Biochemist: The target is a GAF domain-containing protein from Flavobacteriales: MLQEAKHQEIQLKAIQIIDKNLSMREKQKAICTLLRSEIRHYDWVGFYMKDAEKDELVLGQFEGEPTGHKRIPFGKGICGEGAIQKRTINVSDVSAVDNYIACSIETKSELVVPIMDGDRFIGQIDVDSHTPSAFNIRDERLLEAICKRLAEYY

The starting minibinder is: QAAADASSDEYEAFLRRLYEEYNRELARFKRRVRRANGRGGGSSDRSRSRRSRYVRAFRRRFARRLRRELEAERRRLRRQ

This is the structural model for those sequences.
């Protein structure tokens, strides 16, 4: 039973990491480690950042199995769709999404949350789960708070 | 360190190729399912549920093959 208090505690820990004098790479890695250690069904956690010149996402820090998808064009897959829509996308069943591109055969649900500076897209956090319907509003709020705080350091 | 980096790059390239093949086969399978259901008026909740069920079944069948190929490649790279 995940409680709102648990997500709020995780959020406080994540904000403390973000506020430390760390490089952005170190902040991203520590956030990925925290989320995977605290939430058992967060099976893969990673950041995809907008390329400086191209409409592509570039893999940043992550925790979980390696992926061959180091670059993802905007509009391709759930991650690429997130970069177009610039809003939280919560997919309870990846098998029902026509634009889904499998990065792991075990993934059943996916949550993508953008890092925004005003209307400017900086990047996103991507969370995959081997559990169907793994993410609810508490997960969305947790990741949105993390991304909002991270954006202040860009 | 150079050898470890090369092995990681090889594994990531293998993953890319493996999942590109899988995604092509999945897309082909989805088109077959859509054609079979399209003559039946495929916008209902039951039709959408049936398509998702078929796609999930496809993923399960293919998963056993993918797991074997992933494990075999990991073993090959460890021996290098």
């Amino acid at each position: 039973m995940l409680q709102e208090a648990k997500h709020q505690e995780i959020q406080l820990k994540a904000i403390q990491i973000i506020d430390k004098n760390l490089s952005m790479r170190e902040k991203q890695k520590a956030i990925c480690t925290l989320l995977r250690s605290e939430i058992r069904h967060y099976d893969w956690v990673g950041f995809y950042m907008k390329d400086a010149e191209k409409d592509e996402l570039v893999l940043g820090q992550f925790e979980g199995e390696p992926t061959g998808h180091k670059r993802i064009p905007f509009g391709k897959g759930i991650c690429g769709e997130g970069a177009i829509q610039k809003r939280t996308i919560n997919v309870s069943d990846v098998s029902a999404v026509d634009n889904y591109i499998a990065c792991s055969i075990e993934t059943k649900s996916e949550l993508v949350v953008p890092i925004m500076d005003g209307d400017r897209f900086i990047g996103q956090i991507d969370v995959d789960s081997h559990t169907p319907s793994a993410f609810n509003i508490r997960d969305e709020r947790l990741l949105e708070a993390i991304c909002k705080r991270l954006a202040e350091y860009y | 360190q150079a050898a470890a980096d090369a092995s990681s790059d090889e594994y990531e390239a293998f993953l890319r190729r493996l999942y590109e093949e899988y995604n092509r086969e999945l897309a082909r399978f989805k088109r077959r399912v859509r054609r079979a259901n399209g003559r039946g008026g495929g916008s209902s909740d039951r039709s959408r549920s049936r398509r998702s069920r078929y796609v999930r079944a496809f993923r399960r069948r293919f998963a056993r093959r993918l797991r074997r190929e992933l494990e075999a490649e990991r073993r090959r790279l460890r021996r290098q």

Structural biologist: All the structures and binding changes here are computer predictions, not measurements.

Biochemist: Tell me whether Y22H affects how the binder binds the target.

Structural biologist: It seems to: predicted binding weakens. The binder's Y22, in helix 1, rests against target residues A102 and I105. Histidine is smaller and more polar, so it probably covers this hydrophobic patch less well. The variant can't be placed reliably on the target, which leaves its contacts unknown.

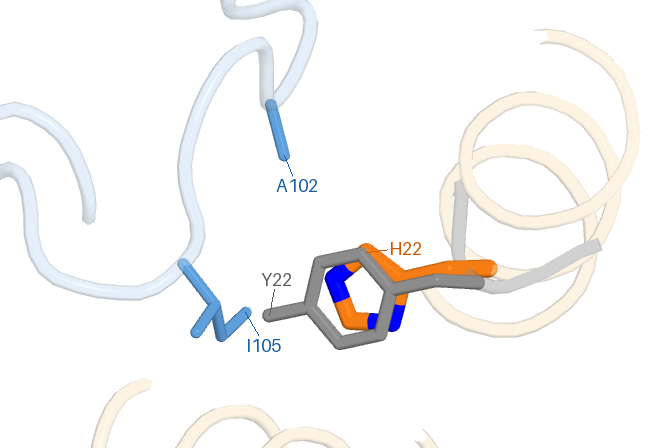
Y22H beside target A102 and I105, with the old side chain gray, the new one orange and target residues blue. In every panel, a dashed line is a polar contact in that particular model; a bond that most other predictions lack is treated as absent in the text.

Biochemist: What does R34H do to the strength of the complex?

Structural biologist: Nothing notable in the prediction, so the baseline stays. R34 in helix 1 forms a salt bridge with target D98, whereas histidine makes no lasting contact. The binder's Y11 also slips off target P66. Apparently both interactions are dispensable here.

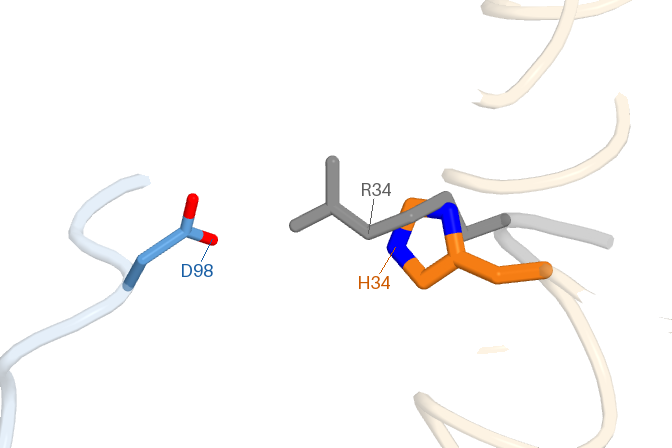
R34H with target D98.

Biochemist: Verdict on R56Y?

Structural biologist: Detrimental, by the prediction. R56 in helix 2 pairs with the negative charge of target D93, which a neutral tyrosine can't do. The variant's position is uncertain, but this salt bridge may matter more than the one from the binder's R34.

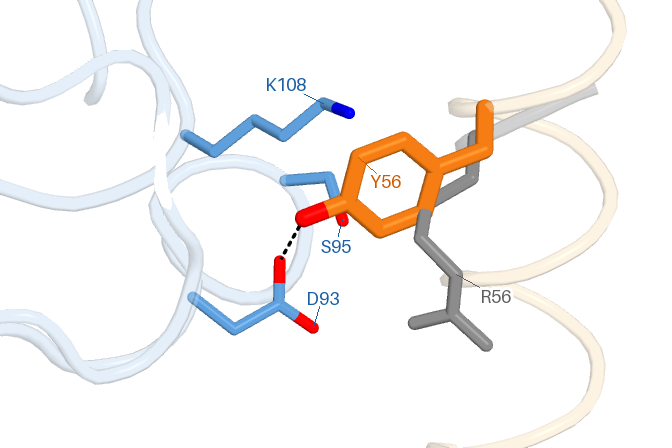
R56Y with target D93, S95 and K108.

Biochemist: Does binding survive Y19I + R67H intact?

Structural biologist: No, it is expected to weaken. Y19 in helix 1 lies along the target loop from A102 to I105 and hydrogen-bonds to the I105 backbone. R67 in helix 2 makes a salt bridge with target E106. Isoleucine lacks the ring and hydroxyl, and histidine is short and mostly neutral. No dependable arrangement emerges, and either mutation could be responsible.

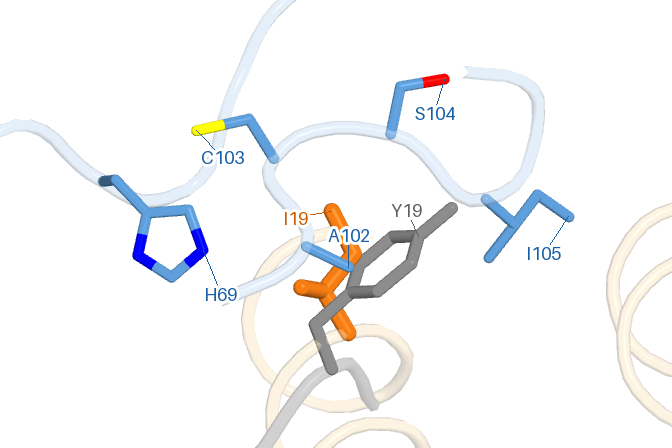
Y19I with target H69 and A102 through I105.

Biochemist: Tell me whether R67Y + R74N affects binding.

Structural biologist: It seems to: modelled binding drops. These helix 2 arginines pair with target E106 and E65, respectively, and both replacements are uncharged. Losing that attraction is a plausible cause, though I can't divide the blame or say where the new side chains settle.

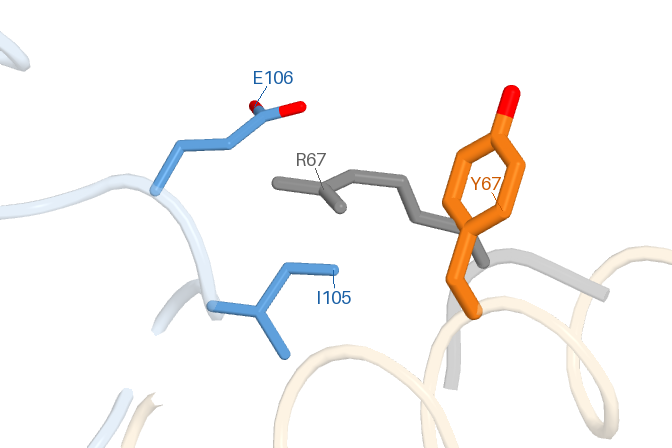
R67Y with target I105 and E106.

Biochemist: What does R59L do to the complex?

Structural biologist: It is predicted to weaken it. From helix 2, R59 leans on target I105 and hydrogen-bonds to the backbone of I105 and T107. The variant's geometry is unresolved, but leucine's side chain can't make such bonds. Hydrophobic contact alone seems insufficient here.

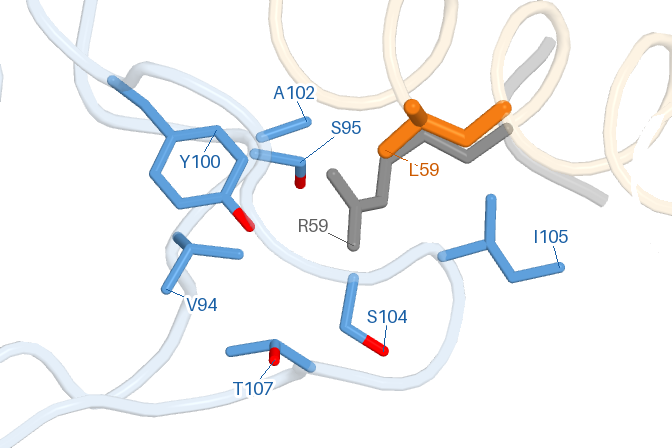
R59L with nearby target residues, including S104, I105 and T107.

Biochemist: Verdict on N23F?

Structural biologist: Computed to be detrimental. N23 in helix 1 fits against target I101 and A102 and hydrogen-bonds to the A102 backbone. Phenylalanine gives up the polar group and may be too bulky. That is an inference, since the variant has no trustworthy placement.

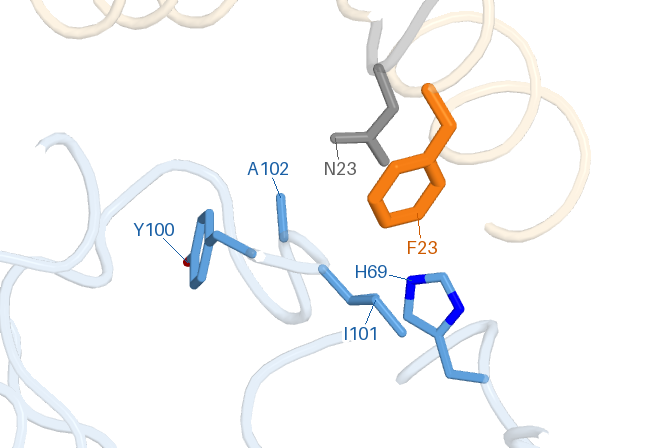
N23F with target H69, Y100, I101 and A102.

Biochemist: Does binding hold up with K30N + R67N?

Structural biologist: No, the prediction is weaker. K30 in helix 1 hydrogen-bonds to the backbone of target V97, and the binder's R67 pairs with target E106. Asparagine may be too short for either job and has no charge. The docking is doubtful, and neither mutation can be singled out.

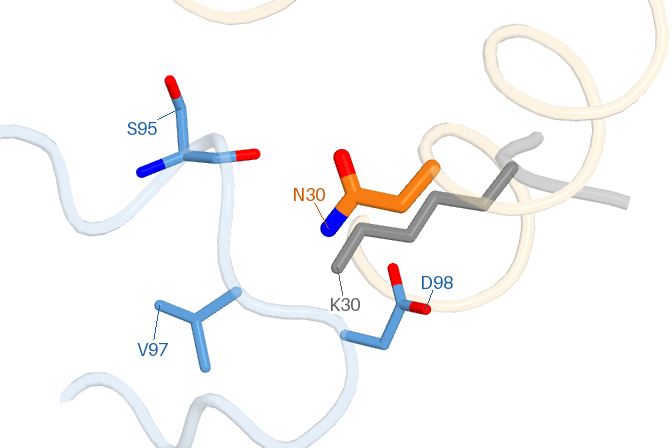
K30N with target S95, V97 and D98.

Biochemist: Tell me whether K30R affects binding.

Structural biologist: It seems to: predicted binding improves, and this becomes the baseline. Arginine keeps the hydrogen bond to the target's V97 backbone, adds one to the S95 backbone, and lies against D98, forming a salt bridge with it. Its broad guanidinium group can engage more partners at once than lysine's amine, which likely suits this acidic stretch with its accessible backbone.

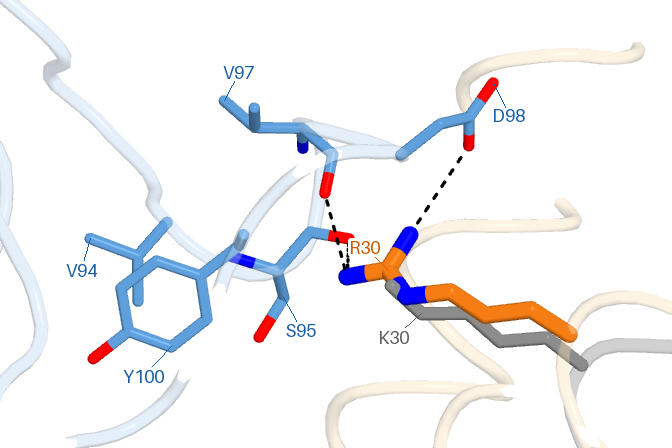
K30R with nearby target residues, including S95, V97 and D98.

Biochemist: What does E12Q do to the strength of the complex?

Structural biologist: It weakens the modelled complex. E12 in helix 1 forms a salt bridge with target K70. Glutamine has nearly the same shape but is neutral, so the charge is probably what counts, although the variant's own contacts can't be determined.

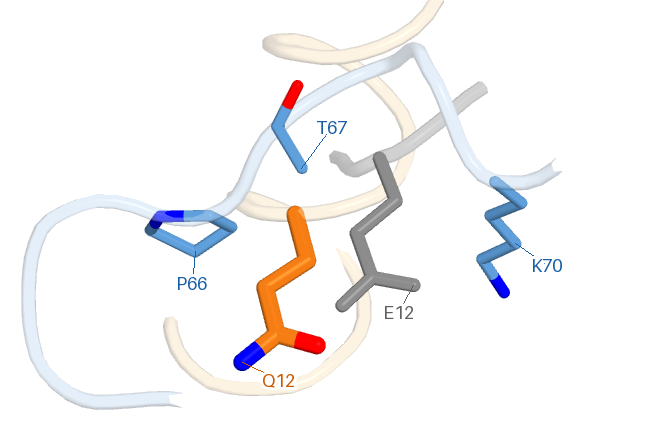
E12Q with target P66, T67 and K70.

Biochemist: Verdict on L15N + R30F?

Structural biologist: Strongly detrimental in the prediction. Both sit in helix 1, where L15 nestles against target P66 and T67, and R30 engages target S95, V97 and D98. The variant puts a polar group at a nonpolar contact and a nonpolar ring at a charged one. Either mismatch could explain why it finds no convincing fit.

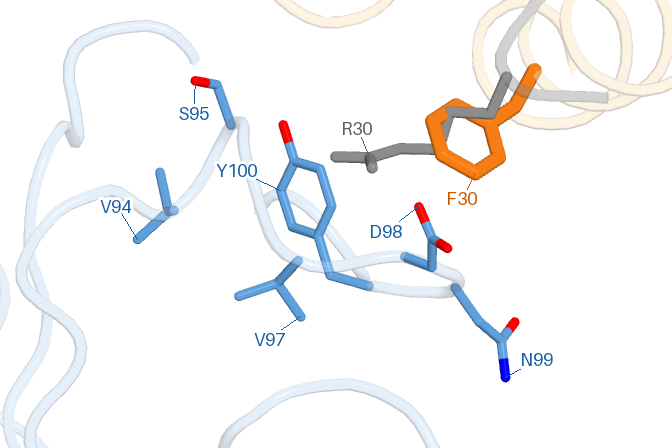
R30F with nearby target residues, including S95, V97 and D98.

Biochemist: Does binding survive Y19F + S52R intact?

Structural biologist: No, it is computed to weaken. Phenylalanine keeps the ring of the binder's Y19 but lacks the hydroxyl, the likely partner of the target's I105 backbone. S52 in helix 2 touches target A96, where arginine might be crowded. With both changed and the binding mode unclear, I can't choose between those explanations.

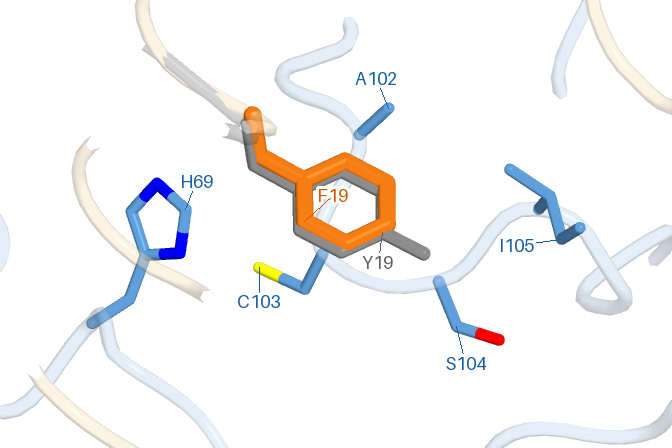
Y19F with target H69 and A102 through I105.

Biochemist: Tell me whether D9E + S52A affects binding.

Structural biologist: It seems to: predicted binding improves, so both join the baseline. D9 in helix 1 only grazes target K70, and E9 has no consistent partner. The binder's A52 touches target A96 just as serine does, so the contacts don't explain the gain. Both replacements generally favor helices, which might help, but neither is tested alone.

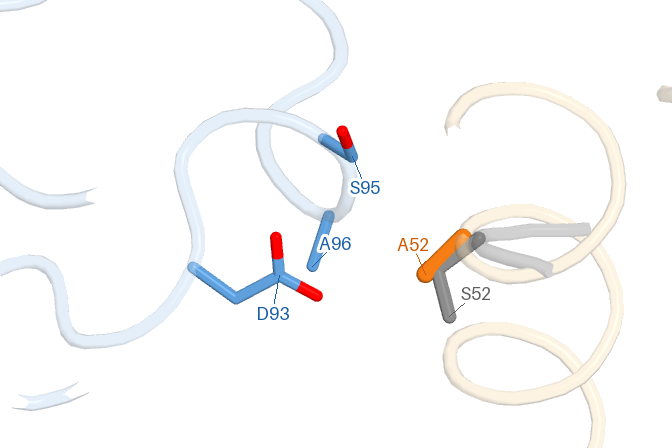
S52A with target D93, S95 and A96.

Biochemist: What does R16L + L66I do to the complex?

Structural biologist: It is expected to strengthen it, and both are carried forward. In helix 1, R16 touches target G68, while leucine contacts both G68 and H69. In helix 2, I66 meets target I105 just as L66 does. A snugger nonpolar fit at binder position 16 is plausible, but the credit belongs to the pair.

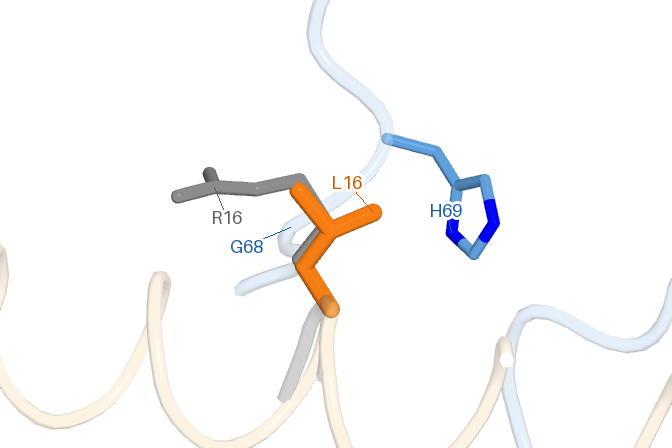
R16L with target G68 and H69.

Biochemist: Verdict on L16P?

Structural biologist: Predicted to be highly detrimental. Proline still touches target G68 but loses H69, and a new contact between the binder's E12 and target P66 doesn't compensate. Proline lacks the backbone NH that a helix needs, so distortion of helix 1 may cost more than the lost contact does.

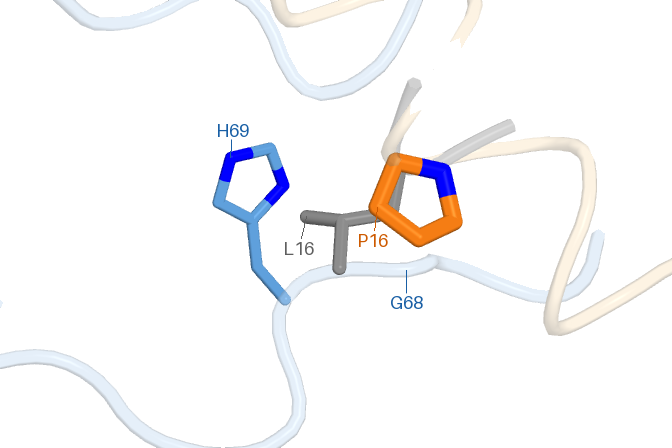
L16P with target G68 and H69.

Biochemist: Does binding survive L26R intact?

Structural biologist: Yes, and it is predicted to improve, making this the baseline. L26 in helix 1 has no stable contact with the target. Arginine reaches across, hydrogen-bonds to the backbone of target V94 and V97, and rests against target Y100. Meanwhile the binder's R30 gives up its bond to V97, and its R59 regains contact with target I105 while coming close to the like-charged target K108. The new backbone bonds and packing seem to outweigh those costs.

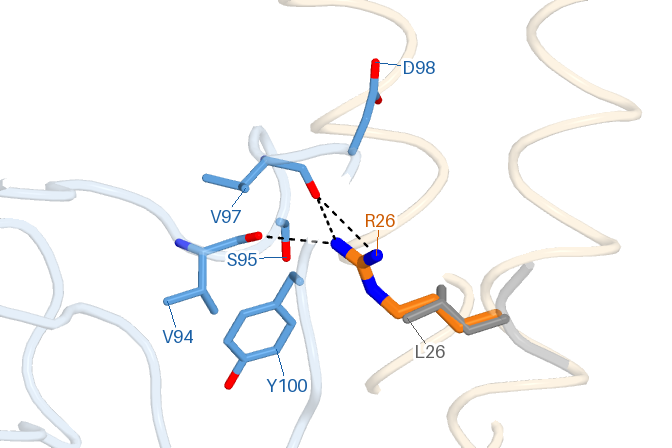
L26R with nearby target residues, including V94, V97 and Y100.

Biochemist: Tell me whether A36E affects binding.

Structural biologist: It doesn't appear to in the prediction, so the baseline keeps alanine. Neither side chain at this helix 1 position engages the target, and the added charge presumably has nothing within reach.

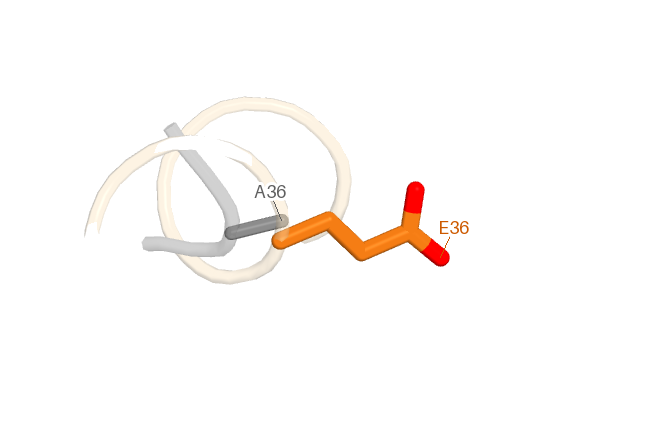
A36E, with no target residue close enough to be drawn.

Biochemist: Which design comes out best overall?

Structural biologist: The one carrying D9E + R16L + L26R + K30R + S52A + L66I. Its predicted binding is far better than the starting design's, and its interface is modelled with confidence. Its sequence is: QAAADASSEEYEAFLLRLYEEYNRERARFRRRVRRANGRGGGSSDRSRSRRARYVRAFRRRFARRIRRELEAERRRLRRQ

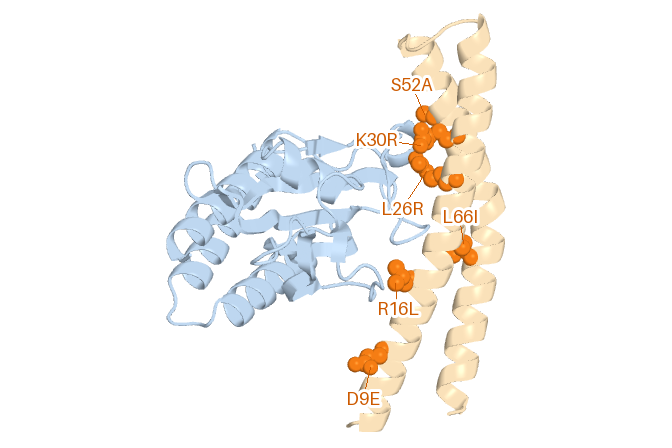
The final complex, with the target pale blue, the binder pale orange and side chains that differ from the start shown as orange spheres.

Biochemist: So what does this target want from a binder?

Structural biologist: The predictions favor a hydrophobic surface around target A102 and I105, supplied by the binder's Y19, Y22, A63 and I66, together with side chains that hydrogen-bond to that loop's backbone: Y19, N23 and R59. They also favor arginines at binder positions 26 and 30, one reaching the backbone of target V94 and V97 and the other pairing with target D98. Along target P66 to H69, the best design uses leucines at binder positions 15 and 16, and it keeps a small residue at 52 against target A96.

Matching charges are favored too, with binder E12 against target K70 and binder R56 against target D93. Binder R67 and R74 are worth keeping for target E106 and E65, although they change only in combinations. The predictions argue against neutralizing these pairs, putting histidine at 22, replacing the polar groups at 23 or 59 with hydrophobic ones, or placing proline at 16. Binder positions 34 and 36 look tolerant of change.